A tyrosine, the only one in the sequence, sat in a loop beside the strands that formed the binding site on CcmA, a cell shape determination protein from a Marinimicrobia bacterium. The binder was a nanobody. All structures and binding outcomes here were computed, and none was measured.

Target: MSLLNNKNNNISSIVGPEMEIKGDVSVKGDLLIYGTIHGDVKSSGDIITAKDSVINGNMESQNASISGKIKGNLAIKSKITLKKNAHLEGDLKAAIITLEEGAKFDGMCSMVNQKLNNATTINRSFKTANEQV

Starting nanobody: EVQLVESGGGLVQPGGSLRLSCVGSGRTDSIIFSGWYRQAPGQEPEFLARIFLFGSIYYADSVKGRFTISRDLAKSTVYLQMDYLKPEDTAVYYCNALTIDSPEFAWGQGTQVTVSS

Folding the sequences together gives this model.
């Protein structure tokens, strides 16, 4: 079955488990990382790292799911999940942050409210029906 | 590992609808994205739809507007709602998934959809 070659509708970039990149990586769209990157990683879409992946550098994306090791700072526009095997050494900025039991995080965490606050700081204290999970 | 089982295929008249289900079992919490493909005899496999971990959805142009992918995370199930079915939609439909454990797709066994009078 040759279903693996359907590239015509959605392009996902994959860094395979035996790949080691020395240098910065920039992707338009989603990026799946099973291997090792020594450098900064940027995606306009989502970044997902596998359990045995290693990233030594900073990361930027829309959303992220981390299952491997990262030494560096993460700037995530919306949601990040650190899975049970994740190990982050560095600072983390995201709107929504989930740490699964077993994840290791050594650094500072800053949650940026993803709601657009034109009235700025005074309106965020007002309780909404929707709570962060 | 993840195992996937499709259901909901069958015989349907032109213009009709079917909803396919893809039930995952095993390490379903490792799934990064799930998708649907189809293959008619003698043709190359065709991508239909994909839903990513964070909810991004992609459709092939050939089915946009007629097919809808959705999921129920609590049931580890991905759906493909197929509306306005045509004879050329006749194929074996497969779901697949990619996991954080391996860059190889996990595939279901497929479910036959036949659109004919």

Numbering ran sequentially along each chain, not by an antibody scheme. In the starting model, the binder's CDR1 lay against target L32 and I48, CDR2 reached from target D30 to the strands around D46 and A64, and CDR3 met the target's tyrosine, Y34. Each trial mutated the best binder so far, the incumbent.

## Trial 1: D101->E, F105->Y

In CDR3, D101 only grazed target Y34, and F105 had no lasting contact. Per the predictions, D101->E with F105->Y appeared neutral for binding, and the starting design stayed. Neither new side chain held on to the target, so these conservative changes probably had little to disturb.

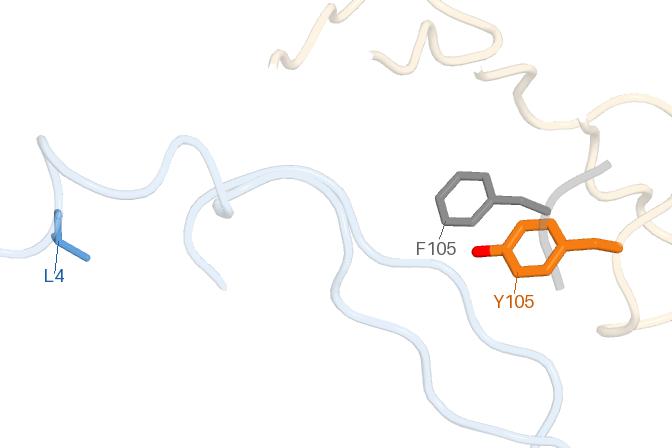
F105->Y near target L4, with the old side chain gray, the new one orange and target residues blue. Only one of the repeated predictions is pictured each time, with dashes for its possible hydrogen bonds; the text counts only contacts that most of the models share.

## Trial 2: D29->V, F54->L

D29 in CDR1 brushed target K83, while F54 in CDR2 rested on target D46, N63, A64, S65 and K79. Predicted binding by the variant trailed that of the incumbent. No reliable pose emerged. Leucine may have covered that patch less well than a flat ring, though D29->V could also have contributed.

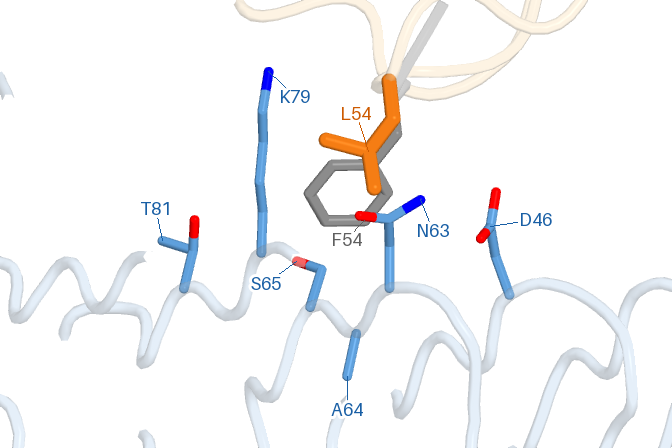
F54->L among target D46, N63, A64, S65, K79 and T81, with the variant laid onto the earlier pose.

## Trial 3: F54->D, Y58->S

Both mutations fell in CDR2, replacing the F54 ring and Y58, which lightly touched target N10 and D30. Relative to the incumbent, they made the modelled interaction weaker, and the binder could not be placed with confidence. Aspartate at 54 would have set a negative charge near target D46 while giving up the ring's packing, a plausible double cost.

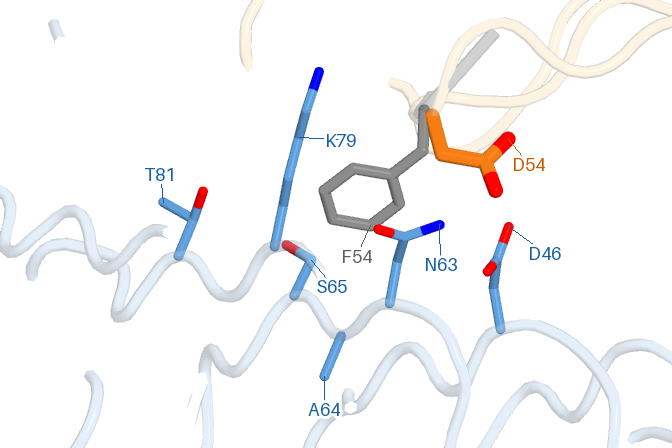
F54->D among target D46, N63, A64, S65, K79 and T81, with the variant laid onto the earlier pose.

## Trial 4: I32->V, I100->D

I32 in CDR1 packed against target L32 and I48. I100 in CDR3 hovered over target Y34, I48, T49, A50, K51 and S67 with only faint contact. The mutations left the binder predicted to bind far more tightly, and both were carried forward.

The pose shifted, with V32 keeping the same partners. D100 formed a salt bridge with target K83, packed and hydrogen-bonded with target S67, and made a backbone-to-backbone hydrogen bond with target K51. Binder S56 gained a hydrogen bond to target D30, and binder D101 settled against target K51. A carboxylate likely suited this polar, lysine-rich edge better than isoleucine, although its effect was not separated from that of V32.

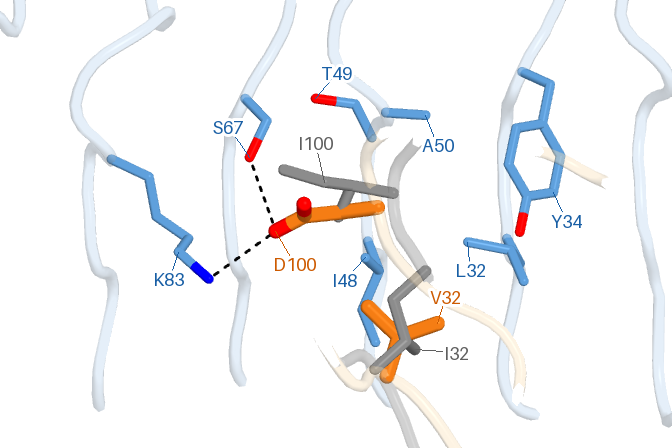
I100->D and I32->V with target L32, Y34, I48, T49, A50, S67 and K83.

## Trial 5: F33->M, F52->L, D100->V, F105->E

In the new incumbent, F33 lay on target I11, F52 on target D30 and I48, and F105 on target K7, while D100 held target K51, S67 and K83. According to the models, the four mutations compromised binding.

In a shifted pose, M33 skimmed target S12, L52 kept only target D30, and E105 had no stable partner. V100 retained the backbone bond but lost target S67 and K83, and binder V32 and D101 also lost packing. The missing carboxylate was a likely cause among several.

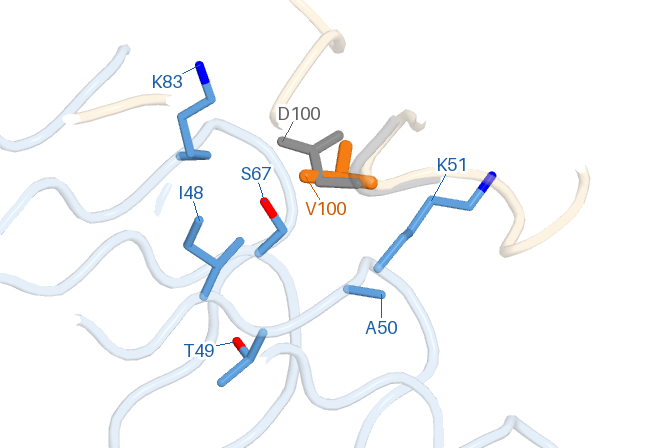
D100->V with target I48, T49, A50, K51, S67 and K83.

## Trial 6: S56->F, L98->V

S56 in CDR2 hydrogen-bonded to target D30, and L98 in CDR3 sat loosely by target I14, L32 and Y34. Computed binding fell far behind that of the incumbent. F56 hardly reached target D30, and V98 drew away from target I14. The pose moved, costing D100 its packing on target S67 and D101 its packing on target K51. Phenylalanine could not donate serine's hydrogen bond, which may explain part of the loss.

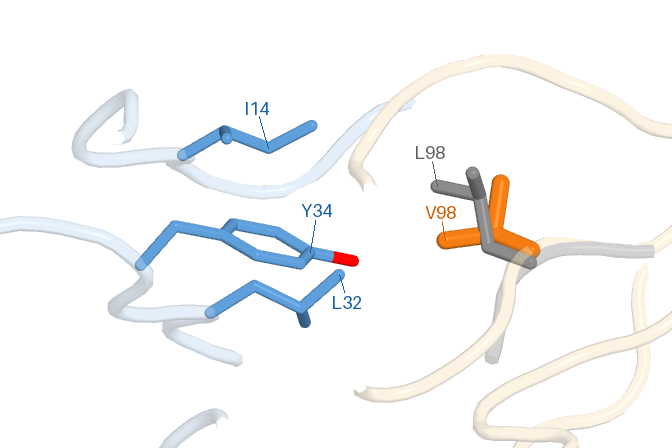
L98->V with target I14, L32 and Y34.

## Trial 7: L53->S, F105->R

L53 in CDR2 leaned on target I48, and F105 on target K7. Compared with the incumbent, these mutations made the predicted interaction much weaker, with no dependable pose. Serine presumably gave up hydrophobic contact with target I48, and arginine may have been repelled by target K7.

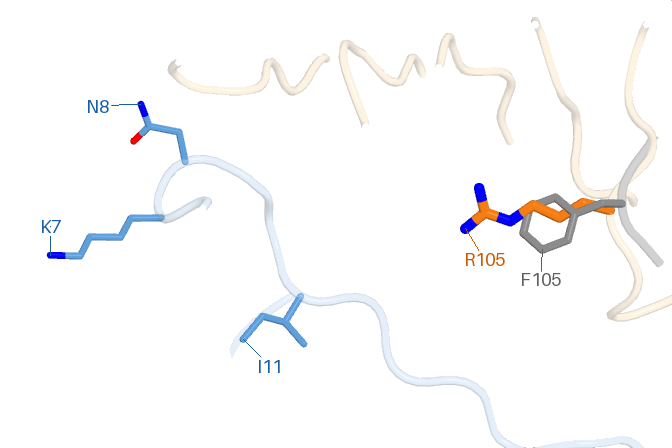
F105->R with target K7, N8 and I11.

## Trial 8: F33->M, P103->A

F33 in CDR1 touched target I11, and P103 in CDR3 packed against target P17 and Y34. The variant was expected to bind more tightly and became the incumbent, keeping both mutations. A103 preserved proline's partners, but M33 made no lasting contact and binder D101 lost its packing on target K51. The contacts did not explain the gain.

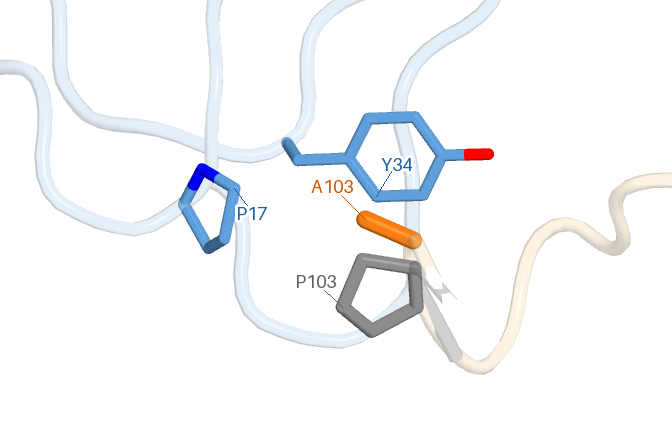
P103->A with target P17 and Y34, with the old binder laid onto the new pose.

## Trial 9: F52->Y, D100->T

F52 now lay against target S12 and D30, and D100 still engaged target K51, S67 and K83. Per the predictions, the pair severely compromised binding. The pose shifted, and Y52 hydrogen-bonded to target S12 but left target D30. T100 kept the backbone bond and packed on target A50, losing target S67 and K83. A neutral hydroxyl was probably a poor substitute for the charge.

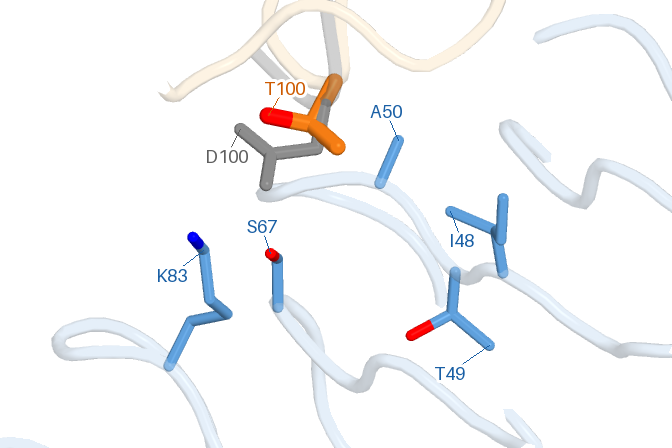
D100->T with target I48, T49, A50, S67 and K83.

## Trial 10: D29->G, S102->A

D29 made a backbone hydrogen bond to target K83, and S102 in CDR3 grazed target Y34. Modelled binding trailed that of the incumbent. G29 lost its contact, while A102 sat much as serine had. Binder S30 picked up a hydrogen bond to target K83, and binder R27 moved away from the like charge of target K84, but these apparent gains did not suffice. Glycine may have loosened CDR1, or the acid may have mattered near those lysines.

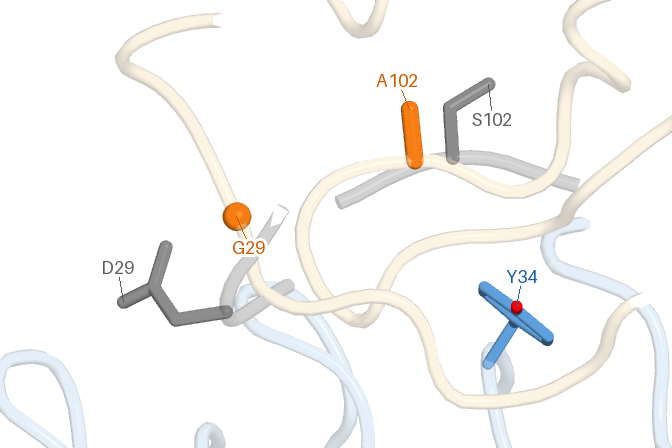
D29->G and S102->A with target Y34, with the old binder laid onto the new pose.

## Trial 11: F52->L, F54->I

F52 contacted target S12 and D30, and F54 spanned target D46, I48, N63, A64 and S65. Against the incumbent, the mutations made the computed interaction far weaker. L52 kept target D30, while I54 reached only target D46 and N63. As the pose shifted, binder V32 left target L32, binder L53 left target I48, and the D100 salt bridge broke. A branched side chain at 54 seemed unable to replace the ring's broad face.

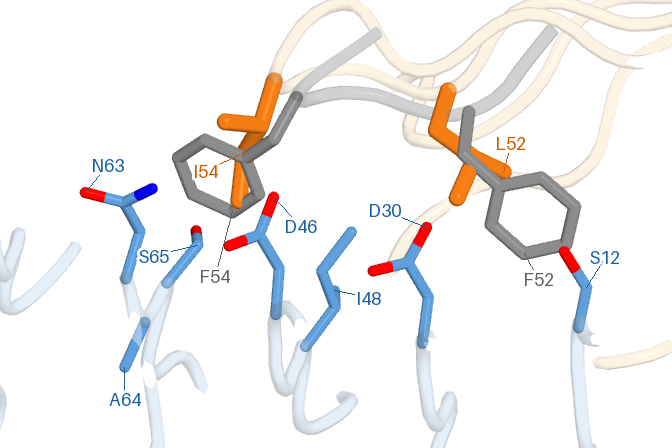
F54->I and F52->L with target S12, D30, D46, I48, N63, A64 and S65.

## Trial 12: F54->N, S56->H

These CDR2 mutations replaced the ring on the patch around target A64 and the serine bonded to target D30. They left the binder predicted to bind much less tightly. N54 hydrogen-bonded to target D46, and H56 both bonded to and packed on target D30. Binder Y58, D101 and W107 gained packing too. The added contacts apparently could not repay the loss of the ring's packing.

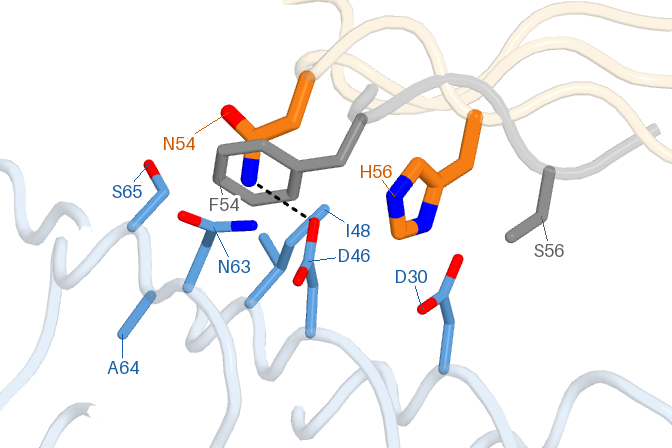
F54->N and S56->H with target D30, D46, I48, N63, A64 and S65.

## Trial 13: V32->P, S102->A

V32 packed against target L32 and I48, and S102 lay at the edge of target Y34. In the models, this pair sharply reduced binding. P32 kept only target I48, and A102 still just brushed target Y34. The shifted pose gave binder F52, L98 and D101 new packing but broke the D100 salt bridge. Proline's constrained backbone may have reshaped CDR1, although S102->A had now appeared in two weaker variants and could not be excluded.

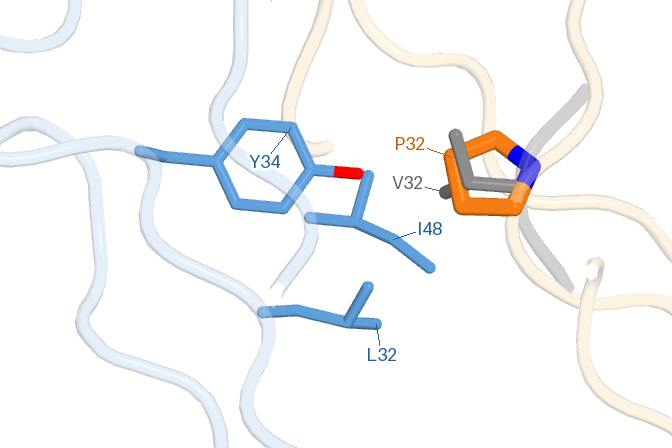
V32->P with target L32, Y34 and I48, with the old binder laid onto the new pose.

## Trial 14: S56->Y, D100->Y

S56 bonded to target D30, and D100 to target K51, S67 and K83. Predicted binding by the double tyrosine variant fell well short of the incumbent's, and its placement was uncertain. Bulky rings probably fitted poorly where short polar side chains had made close bonds.

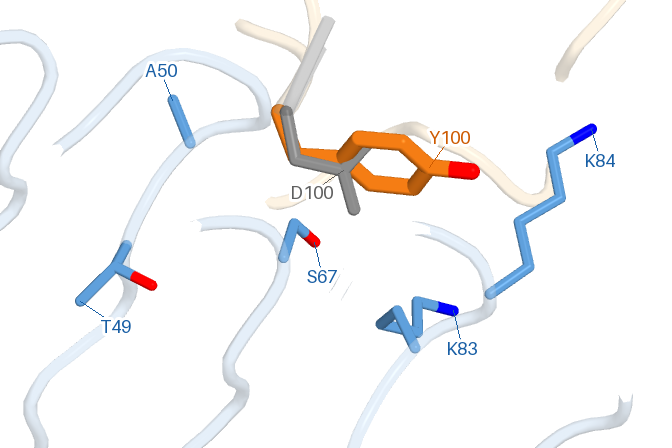
D100->Y with target T49, A50, S67, K83 and K84.

## Trial 15: L53->I, F54->D, D101->S, S102->Y

L53 and F54 shared target I48, with F54 extending across the patch around target A64. D101 and S102 made glancing contact with target K51 and Y34, respectively. Relative to the incumbent, the mutations made the modelled interaction much weaker. As in trial 3, no trustworthy pose emerged, which cast suspicion on placing D54 beside target D46.

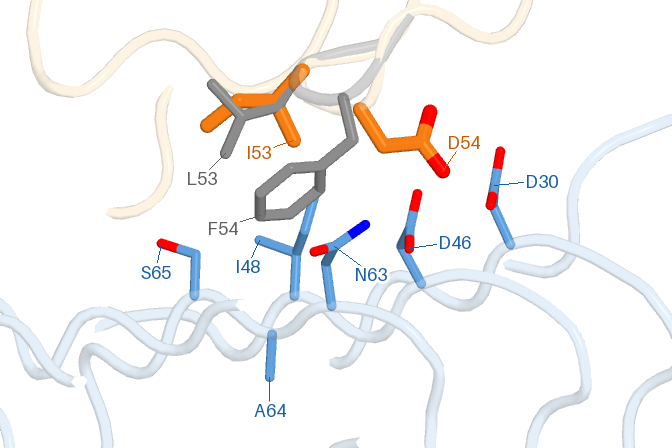
F54->D and L53->I with target D30, D46, I48, N63, A64 and S65, with the variant laid onto the earlier pose.

## Trial 16: D100->V, A103->P

D100 held its network with target K51, S67 and K83, and A103 rested on target P17 and Y34. The variant was expected to bind far less tightly. P103 kept the same partners, but V100 merely skimmed the target, without even the backbone bond. Since proline at 103 had served in earlier incumbents, losing the aspartate was the likelier main cause.

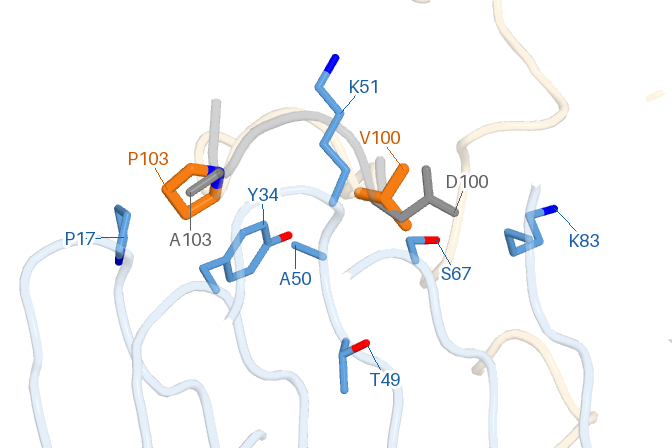
D100->V and A103->P with target P17, Y34, T49, A50, K51, S67 and K83.

## Trial 17: F52->L, D101->E, S102->T, E104->N

F52 packed on target S12 and D30. In CDR3, D101 grazed target K51, S102 grazed target Y34, and E104 had no regular partner. Per the predictions, the four mutations boosted binding, and all were carried forward.

L52 kept target D30, binder R50 gained a hydrogen bond to target S12, and binder V32 lost target L32. The mutated CDR3 residues stayed peripheral. The smaller leucine may have let R50 reach the target, but no such bond appeared with L52 in trials 5 or 11, so no single mutation could be credited.

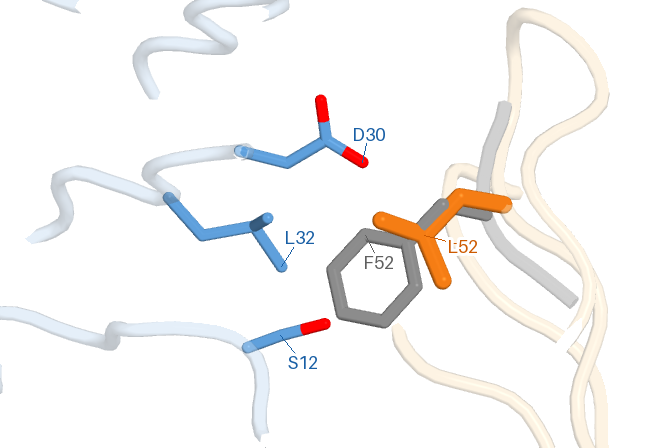
F52->L with target S12, D30 and L32.

## The best design

The trial 17 variant was the best overall, with a confidently modelled interface and much stronger predicted binding than the start. It carried I32->V, F33->M, F52->L, I100->D, D101->E, S102->T, P103->A and E104->N.

Final nanobody: EVQLVESGGGLVQPGGSLRLSCVGSGRTDSIVMSGWYRQAPGQEPEFLARILLFGSIYYADSVKGRFTISRDLAKSTVYLQMDYLKPEDTAVYYCNALTDETANFAWGQGTQVTVSS

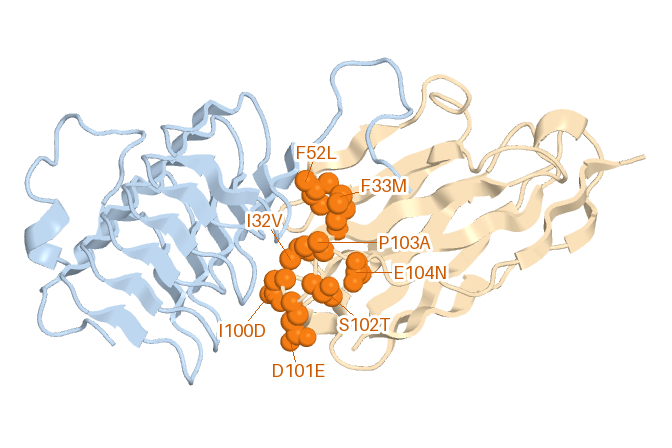
The final complex, with the target pale blue, the binder pale orange and side chains that differ from the start as orange spheres.

## What the predictions favored

Mutations always came in groups, so these preferences were inferred from recurring patterns. Two binder positions stood out: a phenylalanine at 54, spread across target D46, I48, N63, A64 and S65, and an aspartate at 100, bonded to target S67 and K83 with its backbone paired to target K51. Every variant that replaced F54 or D100 had weaker predicted binding.

Around them, the models favored aliphatic side chains at binder 32 and 53 against target I48, and leucine or phenylalanine at 52 on target D30. Hydrogen-bond donors at binder 50, 56 and 58 served target S12 and D30. The backbones of binder D29 and T99 bonded to target K83 and Y34, and alanine at 103 sufficed against target P17 and Y34. Binder positions 101, 104 and 105 contributed little direct contact in the final model.

The predictions argued against aliphatic or polar replacements for F54, especially an acid near target D46, and against uncharged residues at 100. More tentatively, they disfavored bulky rings at 56, serine at 53, and glycine at 29 or proline at 32 in CDR1.